Engineer: The target is a bacterial nucleotidyltransferase domain-containing protein: MSAVSTTQLASRPAEVVREVARLAKEIFGQDVEVLWFGSWPRERARPHSDLDVAISAGRPIPPDKMGLLRDAVGEVPTLYEVDLVDLHAVGDRLKTEILRHGVRL

The starting binder is a nanobody: QVQLQESGGGLVQPGGSLRLSCTASESDFIVTIMGWYRQISGKERELVARINLSTNYIDYSDSVKGRFTITRDNTKNTVYLQMNSLKRGDTAVYYCNARVINDYEVPNIWGQGTQVTVSS

The two are predicted to dock like this:
């Protein structure tokens, strides 16, 4: 039995998004950038608010590669829904929002 | 706890220049966005300029574009606001703002404010 199998993952949003960033770099390479964005963690987030994470690989990520990341993230023991987006595949308005307010992980 | 050290304000004639600086203290928090807002007497606090230290994205208010320039020190949590071609309408208290992050919060931290007065 692993040391984590009976231990609940910490409920803190930043810990979850840092694990997502680690997985993204494992799958896409250490040079990929991972940005945390959205309404978390302060008074704007509600208890069920999603964790929004953007991946920047310099060009659009193939859907099957994003699928690998979504599968890996689905294995993270957390109560939060994690929404993954490709920075280079989103519309201009969302891309601007991510660049304006995002936090590199 | 993060604190902001502001400097650089003062009295200047119209057309003059000033340079503001703001340094965020060392802490457990990671500083992600820094910039300035200003409060003109009798008005709401408004954005002047801000830079995302993670992405280098810069926002300027329309009223200062082309006259003010925000820059950062790559080696520390310091930003500078170069204010050129100052007008009487730029008279305000300028507040440094920093957005920081720790394990579970992303709070905004405000400086004490720096008076800038543009007067002949």
């Amino acid at each position: 039995m692993s040391a984590v199998s009976t231990t609940q993952l910490a409920s803190r949003p930043a810990e979850v998004v840092r694990e997502v960033a680690r997985l993204a770099k494992e799958i896409f390479g250490q040079d990929v950038e991972v940005l945390w964005f959205g309404s978390w963690p302060r008074e704007r987030a509600r208890p069920h608010s999603d964790l929004d994470v953007a991946i920047s690989a310099g060009r659009p990520i193939p859907p099957d590669k994003m699928g690998l990341l979504r599968d890996a993230v689905g294995e993270v023991p957390t109560l939060y829904e994690v929404d993954l987006v490709d920075l280079h595949a989103v519309g201009d308005r969302l891309k601007t929002e991510i660049l304006r307010h995002g936090v590199r992980l | 706890q993060v604190q902001l050290q502001e400097s650089g304000g003062g009295l200047v004639q119209p057309g003059g220049s000033l340079r503001l600086s703001c340094t965020a203290s060392e802490s457990d928090f990671i500083v992600t966005i820094m910039g300035w807002y200003r409060q003109i007497s009798g008005k709401e606090r408004e954005l002047v300029a801000r830079i995302n230290l993670s992405t280098n994205y810069i926002d300027y208010s329309d009223s200062v574009k082309g006259r003010f320039t925000i820059t950062r020190d790559n080696t520390k949590n310091t930003v500078y606001l170069q204010m050129n071609s100052l007008k009487r309408g730029d008279t305000a208290v300028y507040y440094c703002n920093a957005r920081v992050i720790n394990d579970y919060e992303v709070p905004n931290i405000w400086g004490q404010g720096t008076q800038v007065t543009v007067s002949s």

Where does it sit?

Analyst: Its CDR2 loop lies against target residues Thr96, Leu99 and Arg100, at the end of a helix, and the following loop through Arg104. CDR1 touches the target's Val103, while CDR3 reaches its Arg12, Arg18, Trp36 and Pro41. Numbering is sequential along each chain, with no antibody scheme. Every structure and outcome here is computed, without experimental confirmation.

Engineer: Each candidate is compared with its parent, the best design so far. What does T32S do in CDR1?

Analyst: Predicted affinity is essentially unchanged. Serine rests against the target's Val103 as threonine does, so the methyl group seems dispensable. The parent stays.

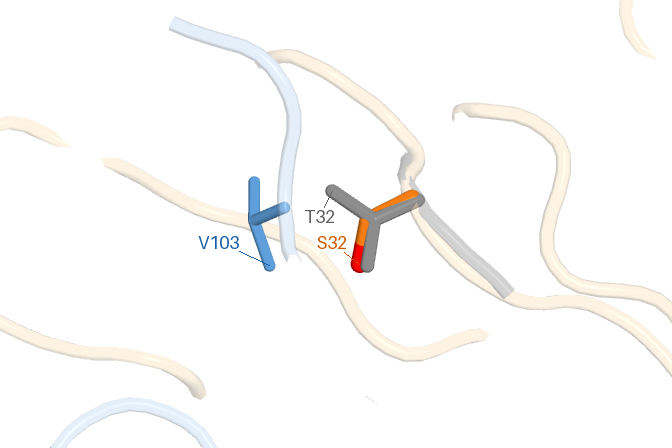
T32S beside target Val103, with the old side chain gray, the new one orange and target residues blue. The close-ups each come from a single predicted structure, whose polar contacts are dashed; some don't hold up in repeat predictions, and the text doesn't count them.

Engineer: And N102D with D103S, in CDR3?

Analyst: The candidate underperforms in silico and is dropped. In the parent, binder Asn102 grazes target Ala14 and Arg18, while binder Asp103 forms a salt bridge with Arg18 but lies near the like-charged Glu15. Moving the negative charge one position may suit this mixed patch poorly, but the candidate has no reliable pose, and the two substitutions cannot be separated.

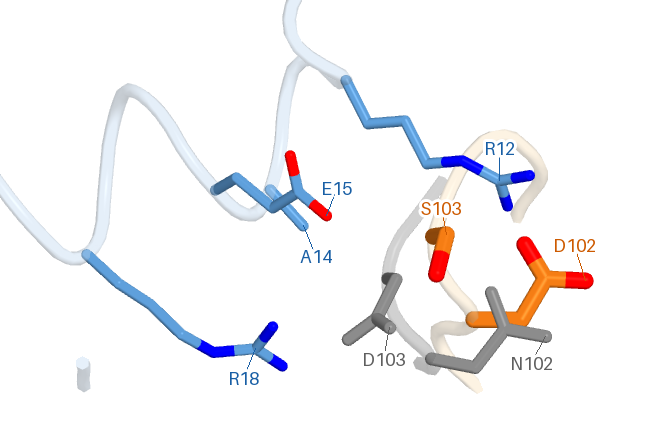
N102D and D103S with target Arg12, Ala14, Glu15 and Arg18.

Engineer: What about Y57K and D59M in CDR2?

Analyst: Predicted affinity decreases, so the parent stands. Its Tyr57 lies across target Thr96, Leu99 and Arg100, and its Asp59 pairs with that arginine's charge. The new arrangement is uncertain, but removing an aromatic ring and an acid while adding a positive charge plausibly makes a poor match for Arg100.

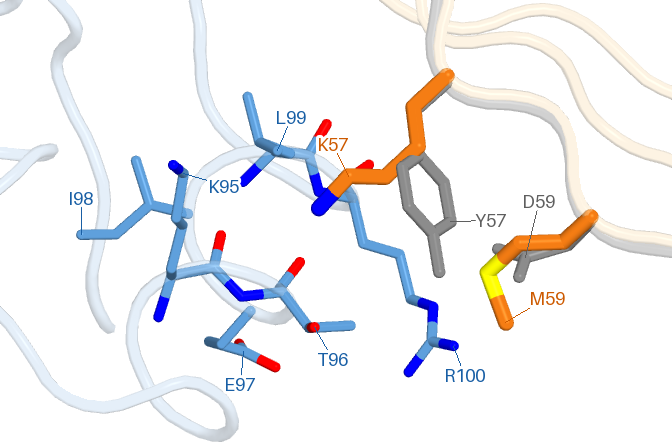
Y57K and D59M laid onto the parent's pose, near target Thr96, Leu99 and Arg100.

Engineer: How does P107L fare in CDR3?

Analyst: It outperforms the parent in silico and is carried forward. Proline makes no consistent target contact, whereas the leucine's backbone hydrogen-bonds to target Glu43. Unlike proline, leucine has a backbone NH to donate and allows more conformations, which may explain the gain. Binder Val106 also meets Glu43 and binder Arg99 bonds to target His101, though binder Ile101 leaves target Val103.

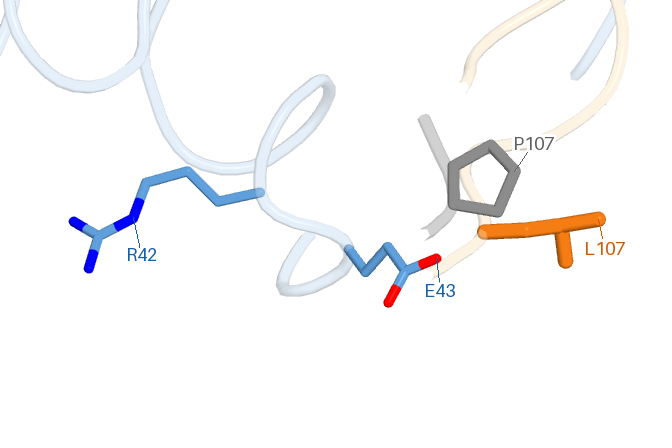
P107L beside target Arg42 and Glu43.

Engineer: What happens with S54P in CDR2?

Analyst: Predicted affinity decreases sharply, and the substitution is discarded. The parent's Ser54 touches target Val103 and Arg104, with hydrogen bonds to Arg104 that involve both chains' backbones. No dependable pose emerges for proline, but its missing NH and rigid ring probably disrupt that close fit.

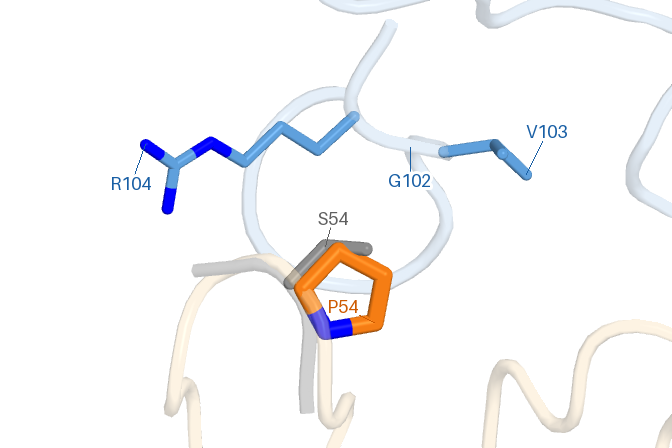
S54P with target Gly102, Val103 and Arg104.

Engineer: And S54G together with T55S?

Analyst: This pair underperforms badly in silico, leaving the parent in place. Beside the contacts of binder Ser54, binder Thr55 nestles against target Leu35 and Leu99 and hydrogen-bonds to the Leu99 backbone. The candidate cannot be placed reliably. Trimming both side chains may cost packing and loosen the loop, though either substitution could be responsible.

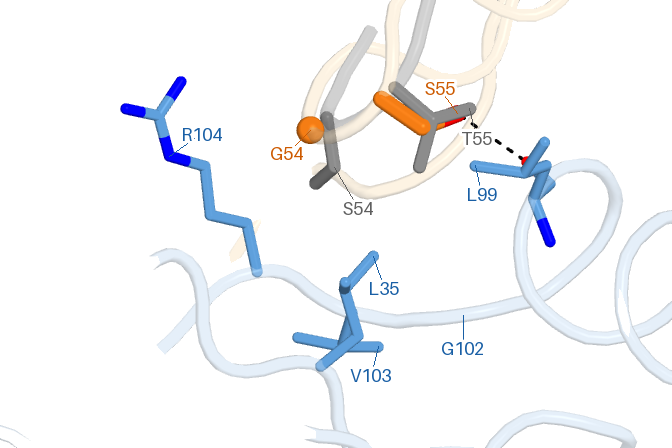
S54G and T55S near target Leu35, Leu99, Val103 and Arg104.

Engineer: What does T55Q do alone?

Analyst: It causes a large decrease in predicted affinity and is not kept. The pose is again uncertain. Glutamine can hydrogen-bond, but its polar group sits farther out, so it probably cannot reach the backbone of target Leu99 while fitting against the leucines as threonine does.

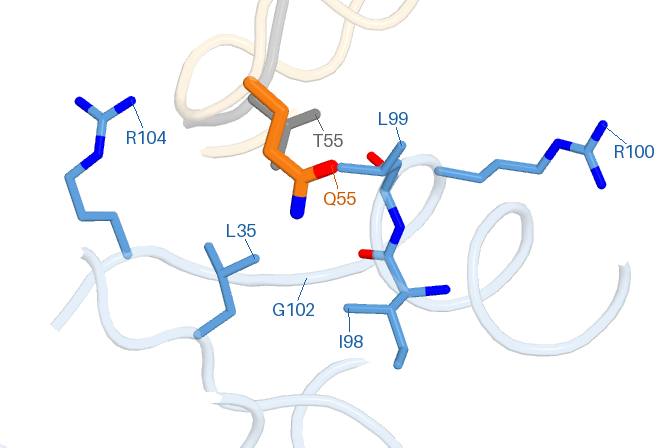
T55Q laid onto the parent's pose, near target Leu35, Leu99 and Gly102.

Engineer: How about R50S in CDR2 with I101V in CDR3?

Analyst: The candidate performs about the same in silico, so the parent remains. Binder Arg50 sits near the like-charged target Arg100, and serine withdraws from contact. Binder Ile101 leans on target Trp36, whereas valine only brushes Val103. Binder Tyr57 and Tyr104 gain hydrogen bonds to target Arg100 and Arg12, respectively. Those bonds and the reduced repulsion may offset the lost packing.

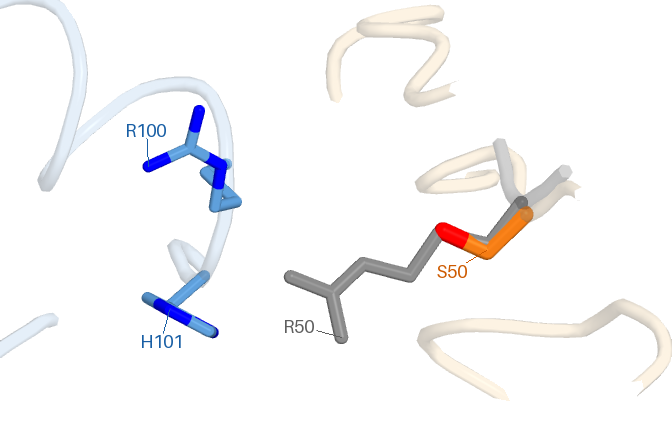
R50S beside target Arg100 and His101.

Engineer: What is the effect of D103G?

Analyst: Predicted affinity holds steady, and the parent is retained. Its Asp103 has a backbone hydrogen bond with target Ser11 and the salt bridge to Arg18. Glycine gives these up and merely skims target Ala14 and Trp36, while binder Tyr104 picks up target Pro13. The salt bridge therefore seems to be worth little overall.

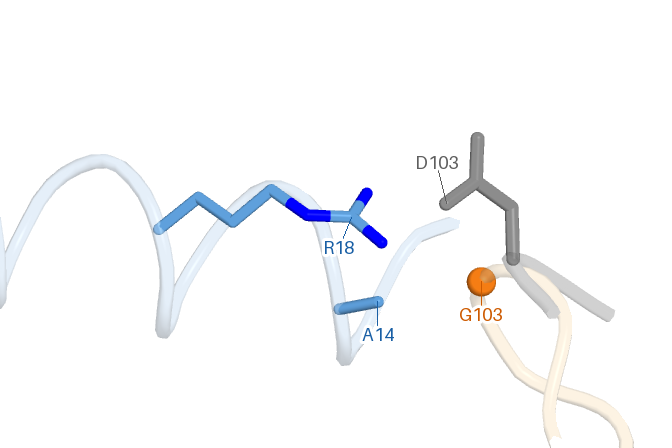
D103G with target Ala14 and Arg18.

Engineer: And T55I?

Analyst: It underperforms heavily in silico and is set aside, with no trustworthy pose. Isoleucine is branched like threonine and might seem suited to target Leu35 and Leu99, but it is larger and lacks the hydroxyl. Taken with glutamine, this suggests the position needs both compact size and a well-placed hydrogen bond donor.

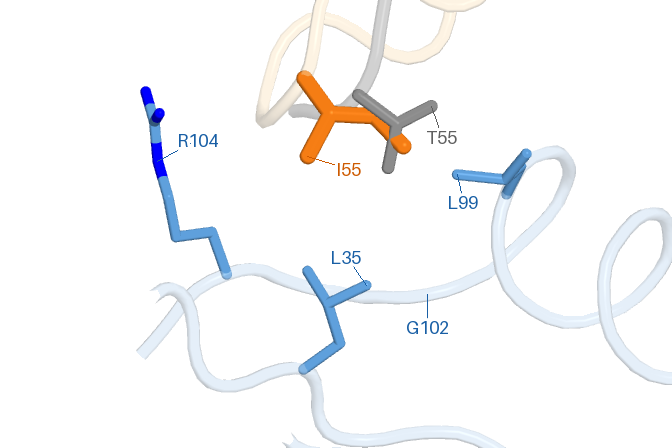
T55I near target Leu35, Leu99, Gly102 and Arg104.

Engineer: What about Y57M?

Analyst: Predicted affinity decreases steeply, so tyrosine stays. The candidate's placement is unresolved, but a flexible methionine probably cannot replace the broad, flat surface that the ring presents to target Thr96, Leu99 and Arg100. Hydrophobicity alone appears insufficient.

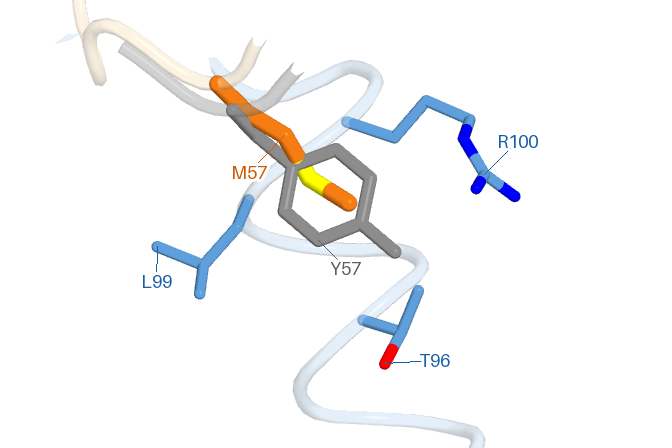
Y57M with target Thr96, Leu99 and Arg100.

Engineer: How does I30R do in CDR1?

Analyst: Predicted affinity increases, and this candidate becomes the parent. Isoleucine has no lasting contact with the target, while arginine hydrogen-bonds to the backbone of target Arg104. Its long reach likely adds an anchor on the segment CDR2 already holds. The bond from binder Arg99 to target His101 disappears.

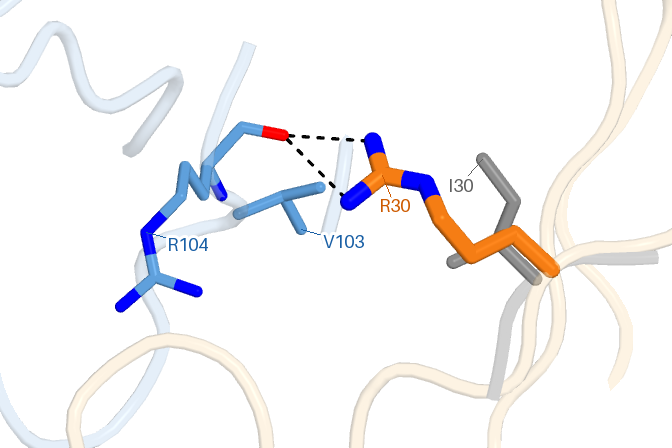
I30R beside target Val103 and Arg104.

Engineer: What comes of R99L and V106L in CDR3?

Analyst: The pair strongly outperforms the parent in silico, and both are carried forward. The pose shifts. Binder Arg99 hydrogen-bonds to the backbone of target Pro41, whereas its leucine replacement lightly touches target Leu9, Pro41 and Val103. Binder Val106 rests on target Pro41 and Glu43, but Leu106 settles against Leu9, Trp36 and Pro41 and pairs its backbone with Leu9 and Ala10.

Binder Ile33 gains target His101 and binder Ile101 regains target Val103, while binder Leu107 loses its bond to Glu43. Covering a hydrophobic patch and pairing with the target's N-terminal strand plausibly drive the gain, though neither substitution can claim it alone.

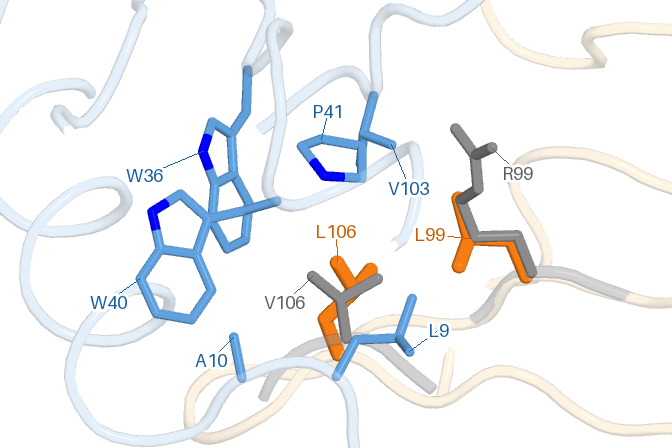
R99L and V106L, with the old binder laid onto the new pose, near target Leu9, Ala10, Trp36 and Pro41.

Engineer: And L99R with L107F?

Analyst: Predicted affinity decreases greatly, and the parent is kept. In place of leucine's light contacts, binder Arg99 lies against target Leu9, bonds to the Pro41 backbone and forms a salt bridge with Glu43. Binder Phe107 covers target Thr6 and Gln8 just as leucine does. However, binder Glu105, Leu106 and Ile109 lose contacts with target Gln8, Pro41 and Val4, respectively. A disturbed fit along CDR3 may outweigh the new salt bridge, with either substitution a possible cause.

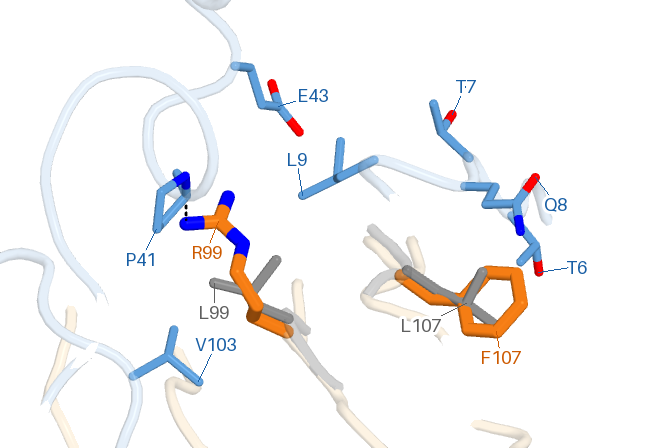
L99R and L107F near target Thr6, Gln8, Leu9, Pro41 and Glu43.

Engineer: What does L99F do?

Analyst: It underperforms in silico, so leucine remains. Phenylalanine presses on target Leu9 but no longer brushes Pro41 or Val103. Binder Asn108 gains packing against target Glu43, while binder Ser54 loses a bond to target Arg104 and binder Ile109 leaves target Val4. The bulkier ring may nudge the binder out of alignment.

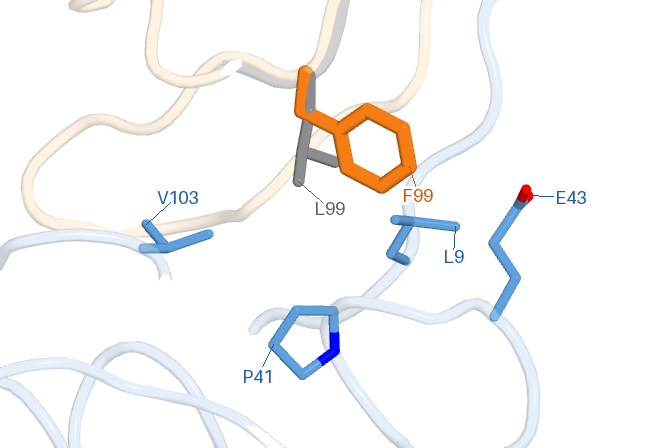
L99F with target Leu9, Pro41, Glu43 and Val103.

Engineer: How does Y57K fare by itself?

Analyst: There is a large decrease in predicted affinity, and the parent stays. Lysine still touches target Leu99 and Arg100 but misses Thr96. Binder Asp59 and Asp103 lose their salt bridges, and binder Ser54 loses its bond to the target's Arg104 backbone. As with methionine, the missing ring is the likely problem, perhaps compounded by positive charge beside Arg100.

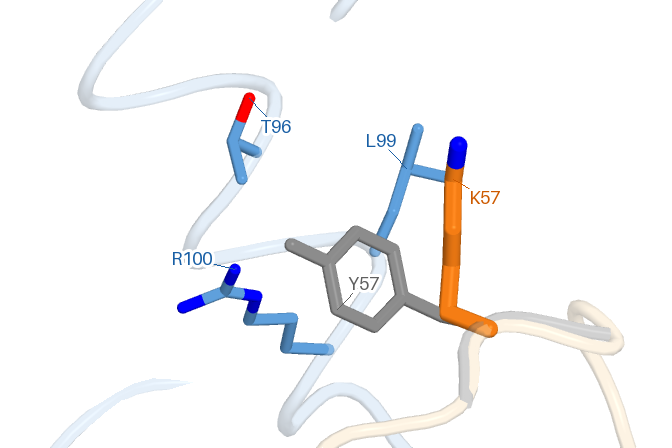
Y57K beside target Thr96, Leu99 and Arg100.

Engineer: What about S54F?

Analyst: It matches the parent in silico and is not adopted. Serine's hydrogen bonds with target Arg104 give way to a ring lying against target Glu33, Leu35 and Arg104. Other contacts reshuffle: binder Trp110 pairs its backbone with target Val4, and binder Asn52 loses its bond to target Arg100. The position evidently has room, and added packing may compensate for the lost bonds in a way proline cannot.

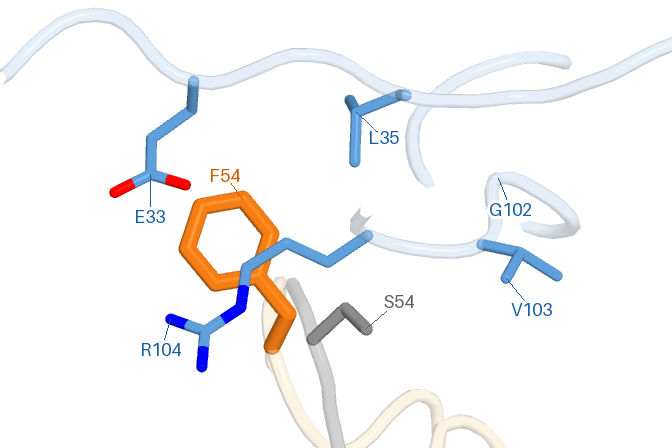
S54F with target Glu33, Leu35 and Arg104.

Engineer: And Y104E in CDR3?

Analyst: Predicted affinity hardly moves, so the parent is unchanged. Both side chains only skim target Ala10, Ser11, Ala14 and Glu15, which probably explains the tolerance. Binder Ile109 loses target Val4 without evident cost.

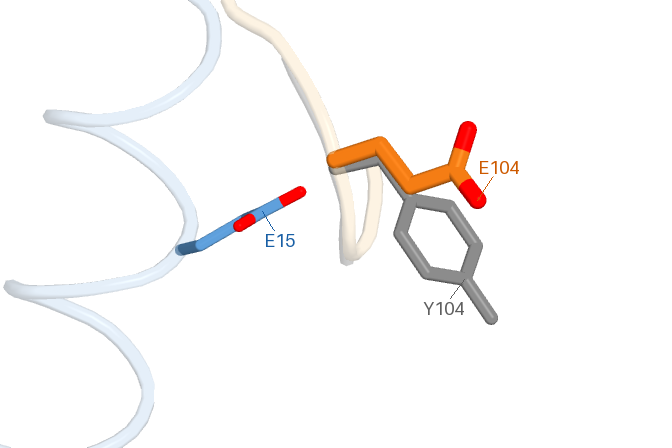
Y104E beside target Glu15.

Engineer: Which design is best overall?

Analyst: The one carrying I30R, R99L, V106L and P107L. It far outperforms the starting nanobody in silico, and its interface is predicted with confidence.

Its sequence is: QVQLQESGGGLVQPGGSLRLSCTASESDFRVTIMGWYRQISGKERELVARINLSTNYIDYSDSVKGRFTITRDNTKNTVYLQMNSLKRGDTAVYYCNALVINDYELLNIWGQGTQVTVSS

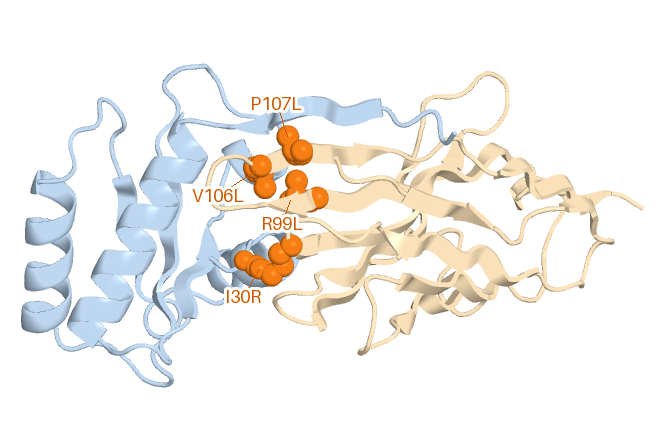
The final complex, with the target pale blue, the binder pale orange and side chains that differ from the start as orange spheres.

Engineer: What does this target want from a binder?

Analyst: The predictions favor two main grips. One holds the target's helix end and loop from Thr96 to Arg104. On the binder, it calls for an aromatic ring at 57 and a compact, hydrogen-bonding threonine at 55, as in Tyr57 and Thr55, with the long Arg30 reaching the target backbone. Binder Asn52 adds backbone-directed bonds and Asp59 pairs with target Arg100, though neither is tested alone. Position 54 accepts serine's hydrogen bonds or phenylalanine's packing.

The other grip covers target Leu9, Trp36 and Pro41 and follows the N-terminal strand. Here the predictions favor medium-sized hydrophobic side chains, with leucines at binder positions 99, 106 and 107. The backbones of binder Leu106, Asn108 and framework Trp110 pair with that stretch of the target.

They disfavor proline at binder positions 54 and 107, larger side chains at 55, shrinking 54 and 55 together, flexible chains at 57 and phenylalanine at 99. Binder positions 32, 103 and 104 look more forgiving. Overall, close packing and backbone hydrogen bonds appear to matter more to predicted affinity than additional salt bridges.